# Redesigning a minibinder for a YopX domain-containing protein

The target is a YopX protein domain-containing protein from Eubacteriales, shown here as a sequence that may be one domain of it: MNERFLAKAKCIKSGEWVEGYYCRISETTYCPIGDVPPVPVHHYILHETMTDWGLPNRFLQYEVDPDTICQCTGLKDKNGKLIFEGDIMEGHIDEEFPEDVSQFEVEWSGNGWVMAQRGCIDKEYISEFETENYEVVGNIFDNSPDRSTNTPTDTPTKQLHKELNNGDIT

The binder is a 79-residue minibinder, and its starting sequence is: GKEEEEFLIKFYKAVKIYRRWVLAEKYKGLSKEEQKELADKYMERLSHFVNVKWPREKNPELYERSIEYIEKSFDEALQ

Backbone model:
Amino acid sequence: MNERFLAKAKCIKSGEWVEGYYCRISETTYCPIGDVPPVPVHHYILHETMTDWGLPNRFLQYEVDPDTICQCTGLKDKNGKLIFEGDIMEGHIDEEFPEDVSQFEVEWSGNGWVMAQRGCIDKEYISEFETENYEVVGNIFDNSPDRSTNTPTDTPTKQLHKELNNGDIT
Amino acid sequence: GKEEEEFLIKFYKAVKIYRRWVLAEKYKGLSKEEQKELADKYMERLSHFVNVKWPREKNPELYERSIEYIEKSFDEALQ
Repeated sequence: MNERFLAKAKCIKSGEWVEGYYCRISETTYCPIGDVPPVPVHHYILHETMTDWGLPNRFLQYEVDPDTICQCTGLKDKNGKLIFEGDIMEGHIDEEFPEDVSQFEVEWSGNGWVMAQRGCIDKEYISEFETENYEVVGNIFDNSPDRSTNTPTDTPTKQLHKELNNGDIT
Repeated sequence: GKEEEEFLIKFYKAVKIYRRWVLAEKYKGLSKEEQKELADKYMERLSHFVNVKWPREKNPELYERSIEYIEKSFDEALQ
């Protein structure tokens, strides 16, 4: 499936997400003697640009932060948006209690895509229920220069955020 | 039928999520009193969910089993 080969990552220059095809390119070195330092590597997302004619499209090459590379799961949320690794998904348990917002982050388990919540040992595979009832609202690498502390909690995160900070929905 | 199956899928997911929230707060060190208050709040919301979707008058057996399932699920969480 072509979508499962997609990735997204943050462009080093702009800080914005780019989607496309990941590639890792090393530099060529000609150090014939002495210590051989680690070969520098560069991480790119190749984004295809459309053209109006029958000419082959071109790839735009974006250098990305390798720590933010997120694989595409091949699944789509309730709005048809592709779900990527590390995405934060949000759904409501019951329409009558809109404050009861369920969130989880998308995690690779080694053999499948799972719902991860802080403090929960059980990690369930993402199923049709989640793809039909949840939507992508962010990613673990959003709004975090460090990326170590912005993981959604295993509690109703929306209510806590309303009390402490209302700026995490973008 | 089909409506009962759809209710049960949503119901079991709702119980699992609320139970998970109680466990998360428990592991953060919430007191036993706070854990029970939180569990009672979610059990009441789940009972309301059942009563709205499949009231006792329409299916007493399903209603009673659903309430029993809620109670057992949260008793385990609070142990």

Every structure described here is a computed model, and every effect on binding comes from a computational interface score rather than an experiment.

1. The first candidate carries K13P and E25K, both in helix 1 of the binder. Together they are predicted to make it bind the target worse. In the starting design, K13 forms salt bridges with target E124 and E130 and lies against target F129. P13 keeps only the F129 contact. At the other site, E25 rests on target T155, while K25 hardly reaches it, and the whole binder shifts in its modelled position. The likely reason is the lost positive charge beside two acidic target residues, though the pair cannot be separated here. The starting design remains the running best.

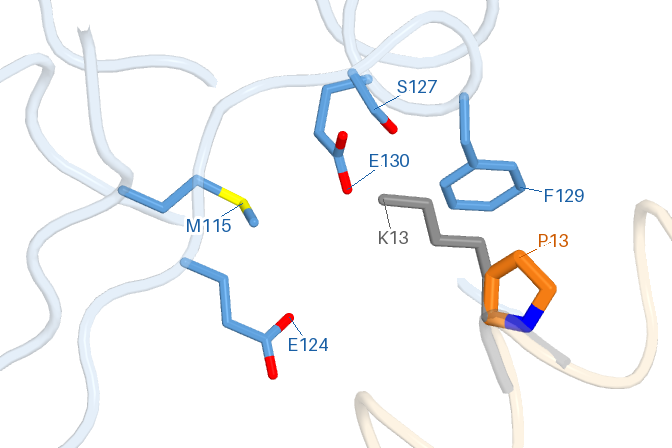
Close-up of K13P, with the old side chain gray, the new one orange and the target's M115, E124, S127, F129 and E130 blue. The close-ups each come from a single predicted structure, whose polar contacts are dashed; the text goes by what most predictions agree on, which may be fewer bonds.

2. The next candidate combines K13P and A14Q in helix 1 with R45H in helix 2. With these replacements, the overall complex is predicted to be far more loosely bound. Before the change, K13 pairs with target E124 and E130, A14 only grazes target I93, and R45 forms salt bridges with target E99 and D100 while touching F97. The model finds no dependable placement for the new version, so its contacts cannot be read. Losing charge at both K13 and R45 may contribute, since each faces acidic residues. The starting design still stands.

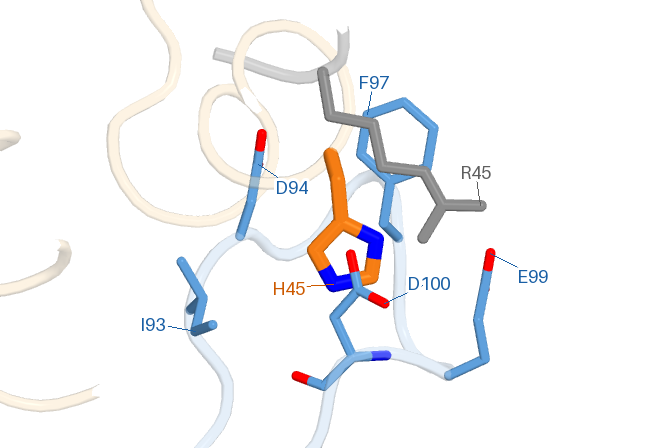
Close-up of R45H, with the variant laid onto the earlier design's pose, near target I93, D94, F97, E99 and D100.

3. Here the replacements are A14Q and R20N in helix 1 and L30M in the loop that follows. Compared with the running best, the predicted binding outcome is a gain. A14 hardly meets the target, whereas the Q14 side chain hydrogen-bonds to the backbone of target I93 and rests against that residue. R20 gives up a hydrogen bond to target Q117, but N20 keeps the contact with target C120. Position 30 has no steady target contact in either version, and F49 loses its contact with target D94. The new polar contact at Q14 is a plausible source of the gain, but no variant isolates it. This design, with all three replacements, becomes the running best.

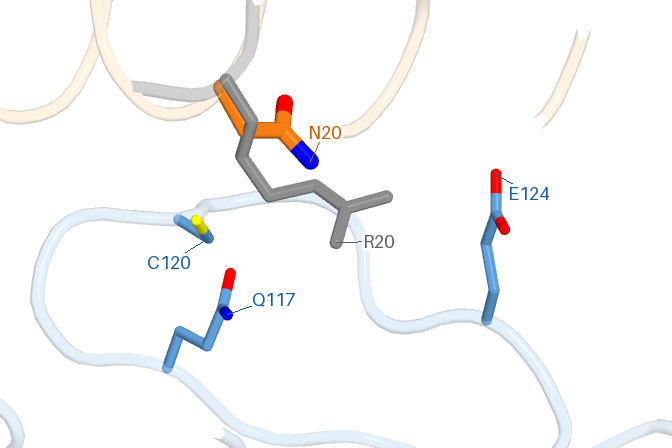
Close-up of R20N, with target Q117, C120 and E124 drawn.

4. This candidate adds K13P, I17Q and Y18R, all in helix 1. Set against the running best, its predicted binding is found to be inferior by a wide margin. In the running best, K13 pairs with target E124 and E130, I17 sits against target I93 and S102, and Y18 touches I93 and D100 and hydrogen-bonds to D100. The modelled complex has no reliable arrangement after the change, so the new contacts are unknown. Proline suits the middle of a helix poorly, which may be part of the problem, but three neighboring changes arrive at once. Nothing is carried forward.

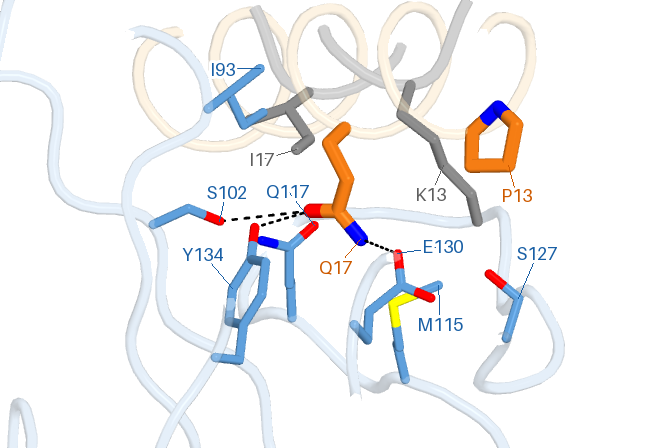
Close-up of I17Q and K13P, with target I93, S102, M115, Q117, S127, E130 and Y134 drawn.

5. Now I9T in helix 1 is paired with R45H in helix 2. The candidate's affinity for the target is estimated to be far lower than that of the running best. I9 has no steady target contact to lose, while R45 forms salt bridges with target E99 and D100 and touches F97. The prediction does not settle on a trustworthy pose. Histidine carries less positive charge than arginine near neutral pH, so weaker pairing with the two acids is a reasonable inference. An effect of I9T on the binder itself cannot be excluded. The running best is unchanged.

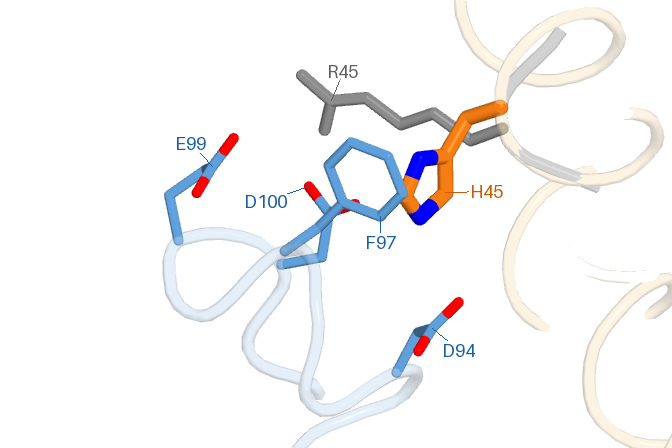
Close-up of R45H, with the variant laid onto the earlier design's pose, near target D94, F97, E99 and D100.

6. The replacements are Y18R in helix 1 and R45H in helix 2. As a pair, they are predicted to be affinity-reducing. Y18 touches target I93 and D100 and hydrogen-bonds to D100; R18 instead forms a salt bridge with D100 and rests on S102. H45 still contacts F97, E99 and D100, with a hydrogen bond to D100, but the arginine's salt bridges are gone. The pose also shifts: K13 loses its salt bridge with target E124 and its F129 contact, and Q14 loses its hydrogen bond to the I93 backbone. The weakened charge pairing at position 45 may outweigh the new pairing at 18. The running best stays in place.

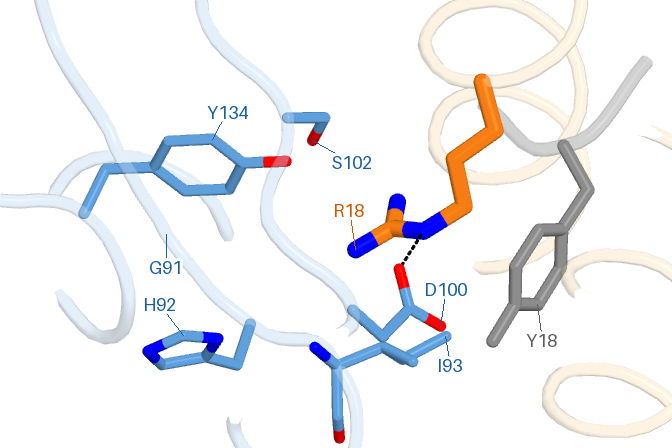
Close-up of Y18R, with target G91, H92, I93, D100, S102 and Y134 drawn.

7. K10W and Y27H, both in helix 1, come next. They are predicted to make the binder bind the target much worse. W10 still lies against target F129, as K10 does, and H27 makes a fuller contact with target G119 than Y27. The visible losses are at neighboring residues. K13 gives up its salt bridge with target E124 and its F129 contact, gaining hydrogen bonds to S127 and the Y125 backbone, while Q14 loses its hydrogen bond to the I93 backbone. The bulky tryptophan may crowd K13, but the contacts do not fully explain so large a drop. The earlier design is kept.

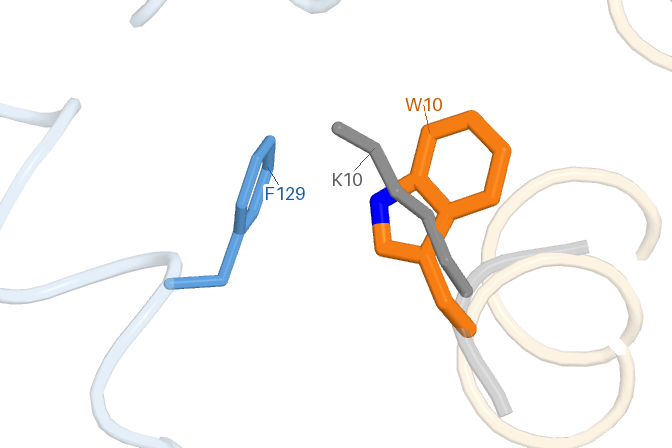
Close-up of K10W, with the old binder laid onto the new pose and target F129 drawn.

8. This candidate has K13W and I17L in helix 1 and R45V in helix 2. With them, the overall complex is predicted to be far more loosely bound. The binder lands in a different place on the target. W13 only skims target S26 and T28, L17 skims R24 and S26, and V45 sits against F59. The original contacts of K13 with E124, E130 and F129, of I17 with I93 and S102, and of R45 with F97, E99 and D100 all disappear. Two positive charges that face target acids are replaced by uncharged side chains, a likely reason the original site is no longer favored. The running best holds.

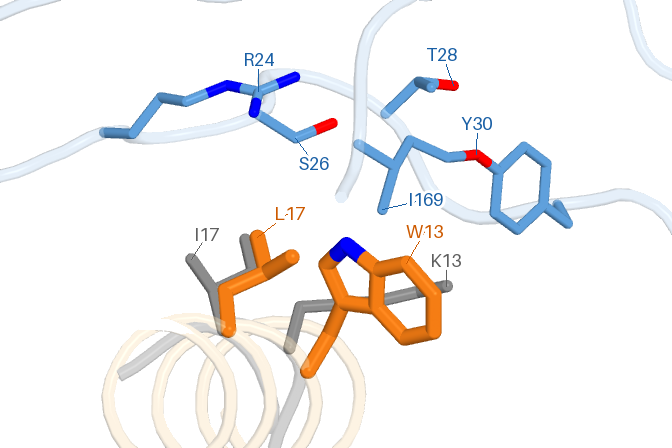
Close-up of K13W and I17L, with the old binder laid onto the new pose and target R24, S26, T28, Y30 and I169 drawn.

9. K16F and I17R in helix 1 are joined by F49K in helix 2. The predicted outcome, with the running best as the point of comparison, is a loss. F16 touches target M115, D122, K123 and E124 but cannot keep K16's salt bridge with E124. R17 gains a salt bridge with E130, and K49 gains salt bridges with D94 and E96. Meanwhile the pose shifts, K10 and K13 leave F129, and K13 loses its pairing with E130. The new charge pairs apparently do not repay what is displaced, though the contacts cannot show which replacement is responsible. The running best is unaltered.

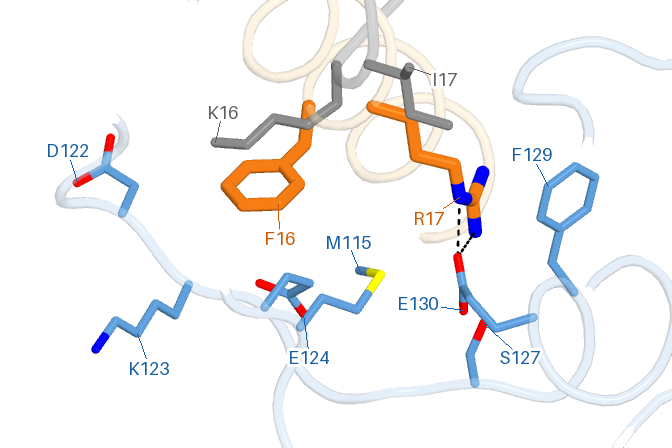
Close-up of I17R and K16F, with target M115, D122, K123, E124, S127, F129 and E130 drawn.

10. The replacements are K13V in helix 1 and Y42N and R45F in helix 2. Measured against the running best, this candidate's predicted binding is far inferior. K13 and R45 supply salt bridges to target E124 and E130 and to E99 and D100, respectively, while Y42 only brushes D100. The model offers no pose firm enough to interpret. Valine and phenylalanine cannot pair with acids, so the loss of two charged anchors is a sensible inference. The design from candidate 3 remains the one to beat.

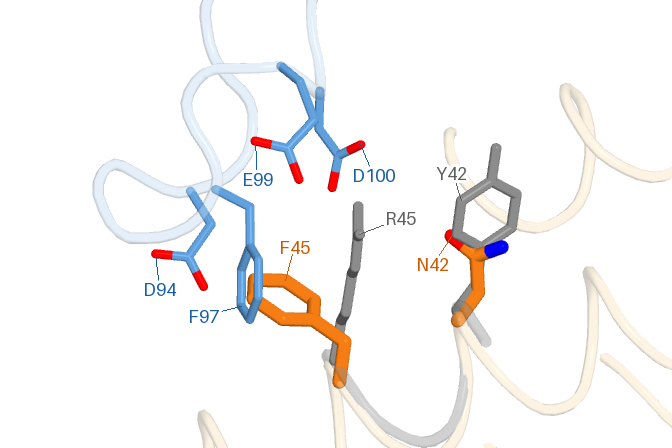
Close-up of R45F and Y42N, with the variant laid onto the earlier design's pose, near target D94, F97, E99 and D100.

11. Q14L in helix 1 is tested alongside R45E in helix 2. The pair's affinity for the target is estimated to be far below that of the running best. Q14 hydrogen-bonds to the backbone of target I93, which a leucine side chain cannot do. R45 pairs with target E99 and D100, and E45 would bring a negative charge toward those negative residues. Repulsion there is the simplest inference, although the computed pose is too uncertain to confirm it. Neither replacement is kept.

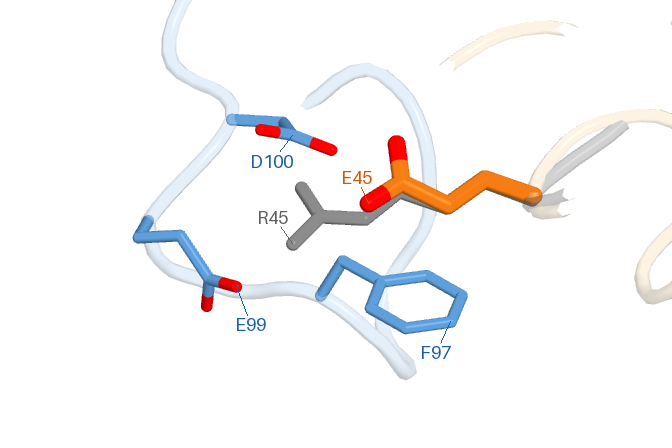
Close-up of R45E, with the variant laid onto the earlier design's pose, near target F97, E99 and D100.

12. This candidate places two arginines in helix 1, I17R and W21R. The pair is predicted to be affinity-neutral. R17 keeps I17's contacts with target I93 and S102 and adds salt bridges with E124 and E130 and a hydrogen bond to Y134. R21 retains contact with I93 and hydrogen-bonds to the V101 backbone, but gives up W21's contacts with D100 and S102. K10 also leaves F129. New charge pairing at 17 may offset the reduced aromatic contact at 21. With no predicted advantage, the candidate is not carried forward.

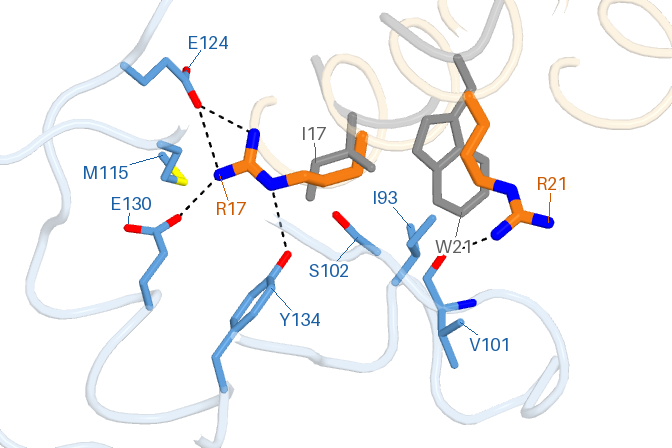
Close-up of I17R and W21R, with target I93, V101, S102, M115, E124, E130 and Y134 drawn.

13. K13E and Y18F are both in helix 1. They are predicted to make the binder bind the target much worse. E13 puts a negative charge close to target E124 and E130, where K13 had formed salt bridges. F18 still touches I93 and D100, and adds V101 and S102, but lacks the hydroxyl group behind Y18's hydrogen bond to D100. The pose shifts, and I17 and W21 both lose contact with I93. Like-charge repulsion at position 13 is the most direct explanation. The running best does not change.

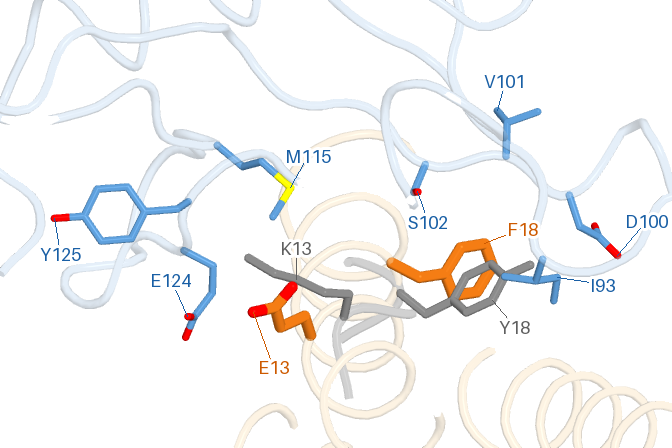
Close-up of Y18F and K13E, with the old binder laid onto the new pose and target I93, D100, V101, S102, M115, E124 and Y125 drawn.

14. Two more arginines enter helix 1 through Y18R and Y27R. With them, the overall complex is predicted to be more tightly bound. R18 keeps contact with target I93 and replaces Y18's hydrogen bond to D100 with salt bridges to both D94 and D100. Y27 only grazes target G119, whereas R27 lies against I121. Some contacts are given up: K13 loses its salt bridge with E124, and K10 leaves F129. Positive charge between two target aspartates is a likely contributor, but the two replacements are not tested apart. Both are kept, and this design is the new running best.

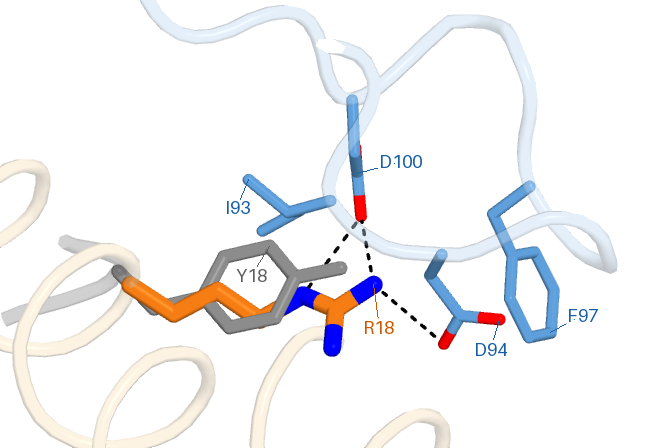
Close-up of Y18R, with target I93, D94, F97 and D100 drawn.

15. K13P and I17Q return to helix 1, now on the updated design. Against the running best, the predicted binding outcome is a large loss. K13 contacts target F129 and forms a salt bridge with E130; P13 only grazes E124. I17 sits against I93, while Q17 turns up beside E124. As the pose shifts, Q14 loses its hydrogen bond to the I93 backbone and K16 loses its salt bridge with E124. Losing K13's charge and I17's greasy side chain together probably unsettles this stretch. The running best is retained.

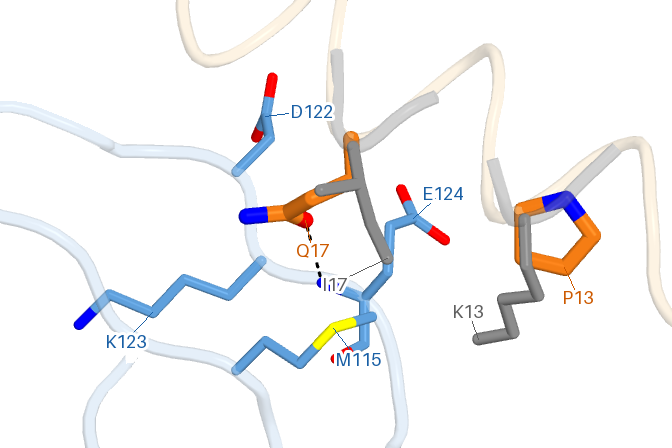
Close-up of I17Q and K13P, with the old binder laid onto the new pose and target M115, D122, K123 and E124 drawn.

16. I17Q in helix 1 is combined with R45H in helix 2. Set beside the running best, this candidate is predicted to be a far inferior binder. Q17 has only faint contact with target M115, E130 and Y134 in place of I17's contact with I93. H45 stays near F97, E99 and D100 and hydrogen-bonds to both acids, but the salt bridges made by R45 are absent. Q14 also loses its hydrogen bond to the I93 backbone. Hydrogen bonds from histidine may be a weak substitute for arginine's full charge, though I17Q could matter just as much. Neither replacement is adopted.

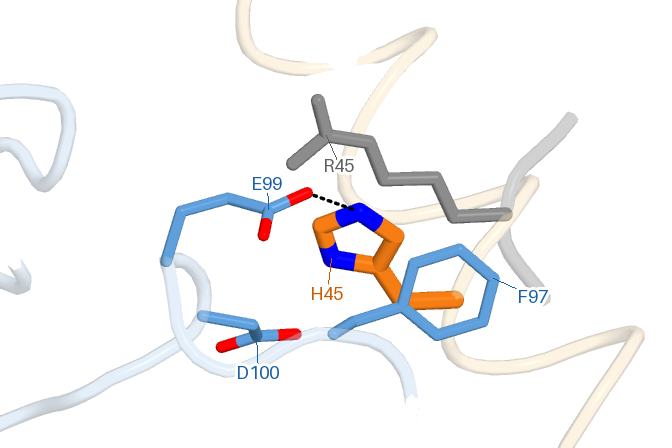
Close-up of R45H, with target F97, E99 and D100 drawn.

17. K13P, I17Q and W21F are all in helix 1. The candidate's affinity for the target is estimated to be far lower than that of the running best. In that design, K13 pairs with target E130, I17 meets I93, and W21 spans I93, D100, V101 and S102. The model gives no dependable placement after the change. Phenylalanine is aromatic but smaller than tryptophan, so it may cover less of this patch; even so, K13P and I17Q already accompany a large predicted loss without it. The running best stands.

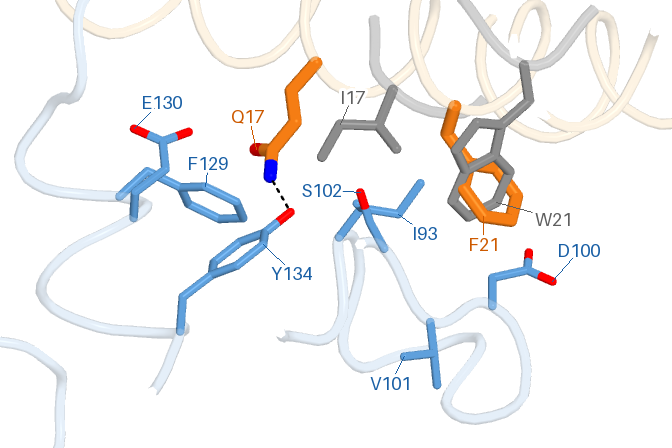
Close-up of W21F and I17Q, with target I93, D100, V101, S102, F129, E130 and Y134 drawn.

18. The replacements are I17L, R18K and A24R, all in helix 1. The set is predicted to be affinity-reducing. The binder adopts a different pose: L17 moves from target I93 to S102, F104 and Q117, and its backbone hydrogen-bonds to Q117. K18 keeps a salt bridge with D100 but loses the one R18 makes with D94. A24 rests on G119, while R24 has no steady contact. A bulkier side chain at 24 may not fit where the small alanine does, but the three effects cannot be disentangled. The running best is not replaced.

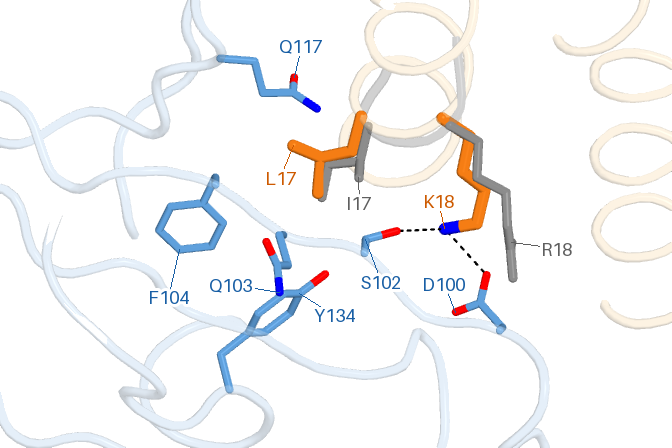
Close-up of I17L and R18K, with the old binder laid onto the new pose and target D100, S102, Q103, F104, Q117 and Y134 drawn.

The overall best is the design from candidate 14, which carries A14Q, R20N, L30M, Y18R and Y27R and is predicted to bind far better than the starting design: GKEEEEFLIKFYKQVKIRRNWVLAEKRKGMSKEEQKELADKYMERLSHFVNVKWPREKNPELYERSIEYIEKSFDEALQ

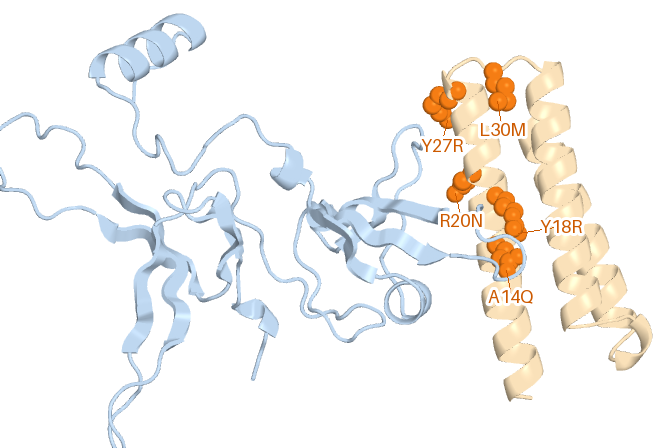
The whole final complex, with the target pale blue, the binder pale orange and the side chains that differ from the start shown as orange spheres.

What this target wants, as far as the predictions go, is a binder with well-placed positive charge around a small greasy and aromatic core. At position 45, they favor arginine, facing target E99 and D100 beside F97. Every set that replaces it, whether with histidine, valine, phenylalanine or glutamate, is predicted to do worse, though always alongside other changes. Position 13 favors lysine, near target F129 and E130, and the sets that bring in proline, tryptophan, valine or glutamate all lose ground, with the same caveat. K16 offers a similar pairing with target E124.

Position 18 favors arginine near target D94 and D100, but only in the right company: Y18R appears in the gain with Y27R and also in losses with other partners. At position 14, glutamine's hydrogen bond to the I93 backbone is worth keeping. Position 21 favors a broad aromatic side chain, and position 17 a greasy one against I93, yet arginine at both together is predicted to cost nothing overall. Position 24 seems to suit something small.

The main things to avoid are negative charge facing the target's acids, proline within helix 1, and trading an established salt bridge for extra surface contact. A new contact, even a new salt bridge, is no guarantee of a better prediction if the binder must shift to make it.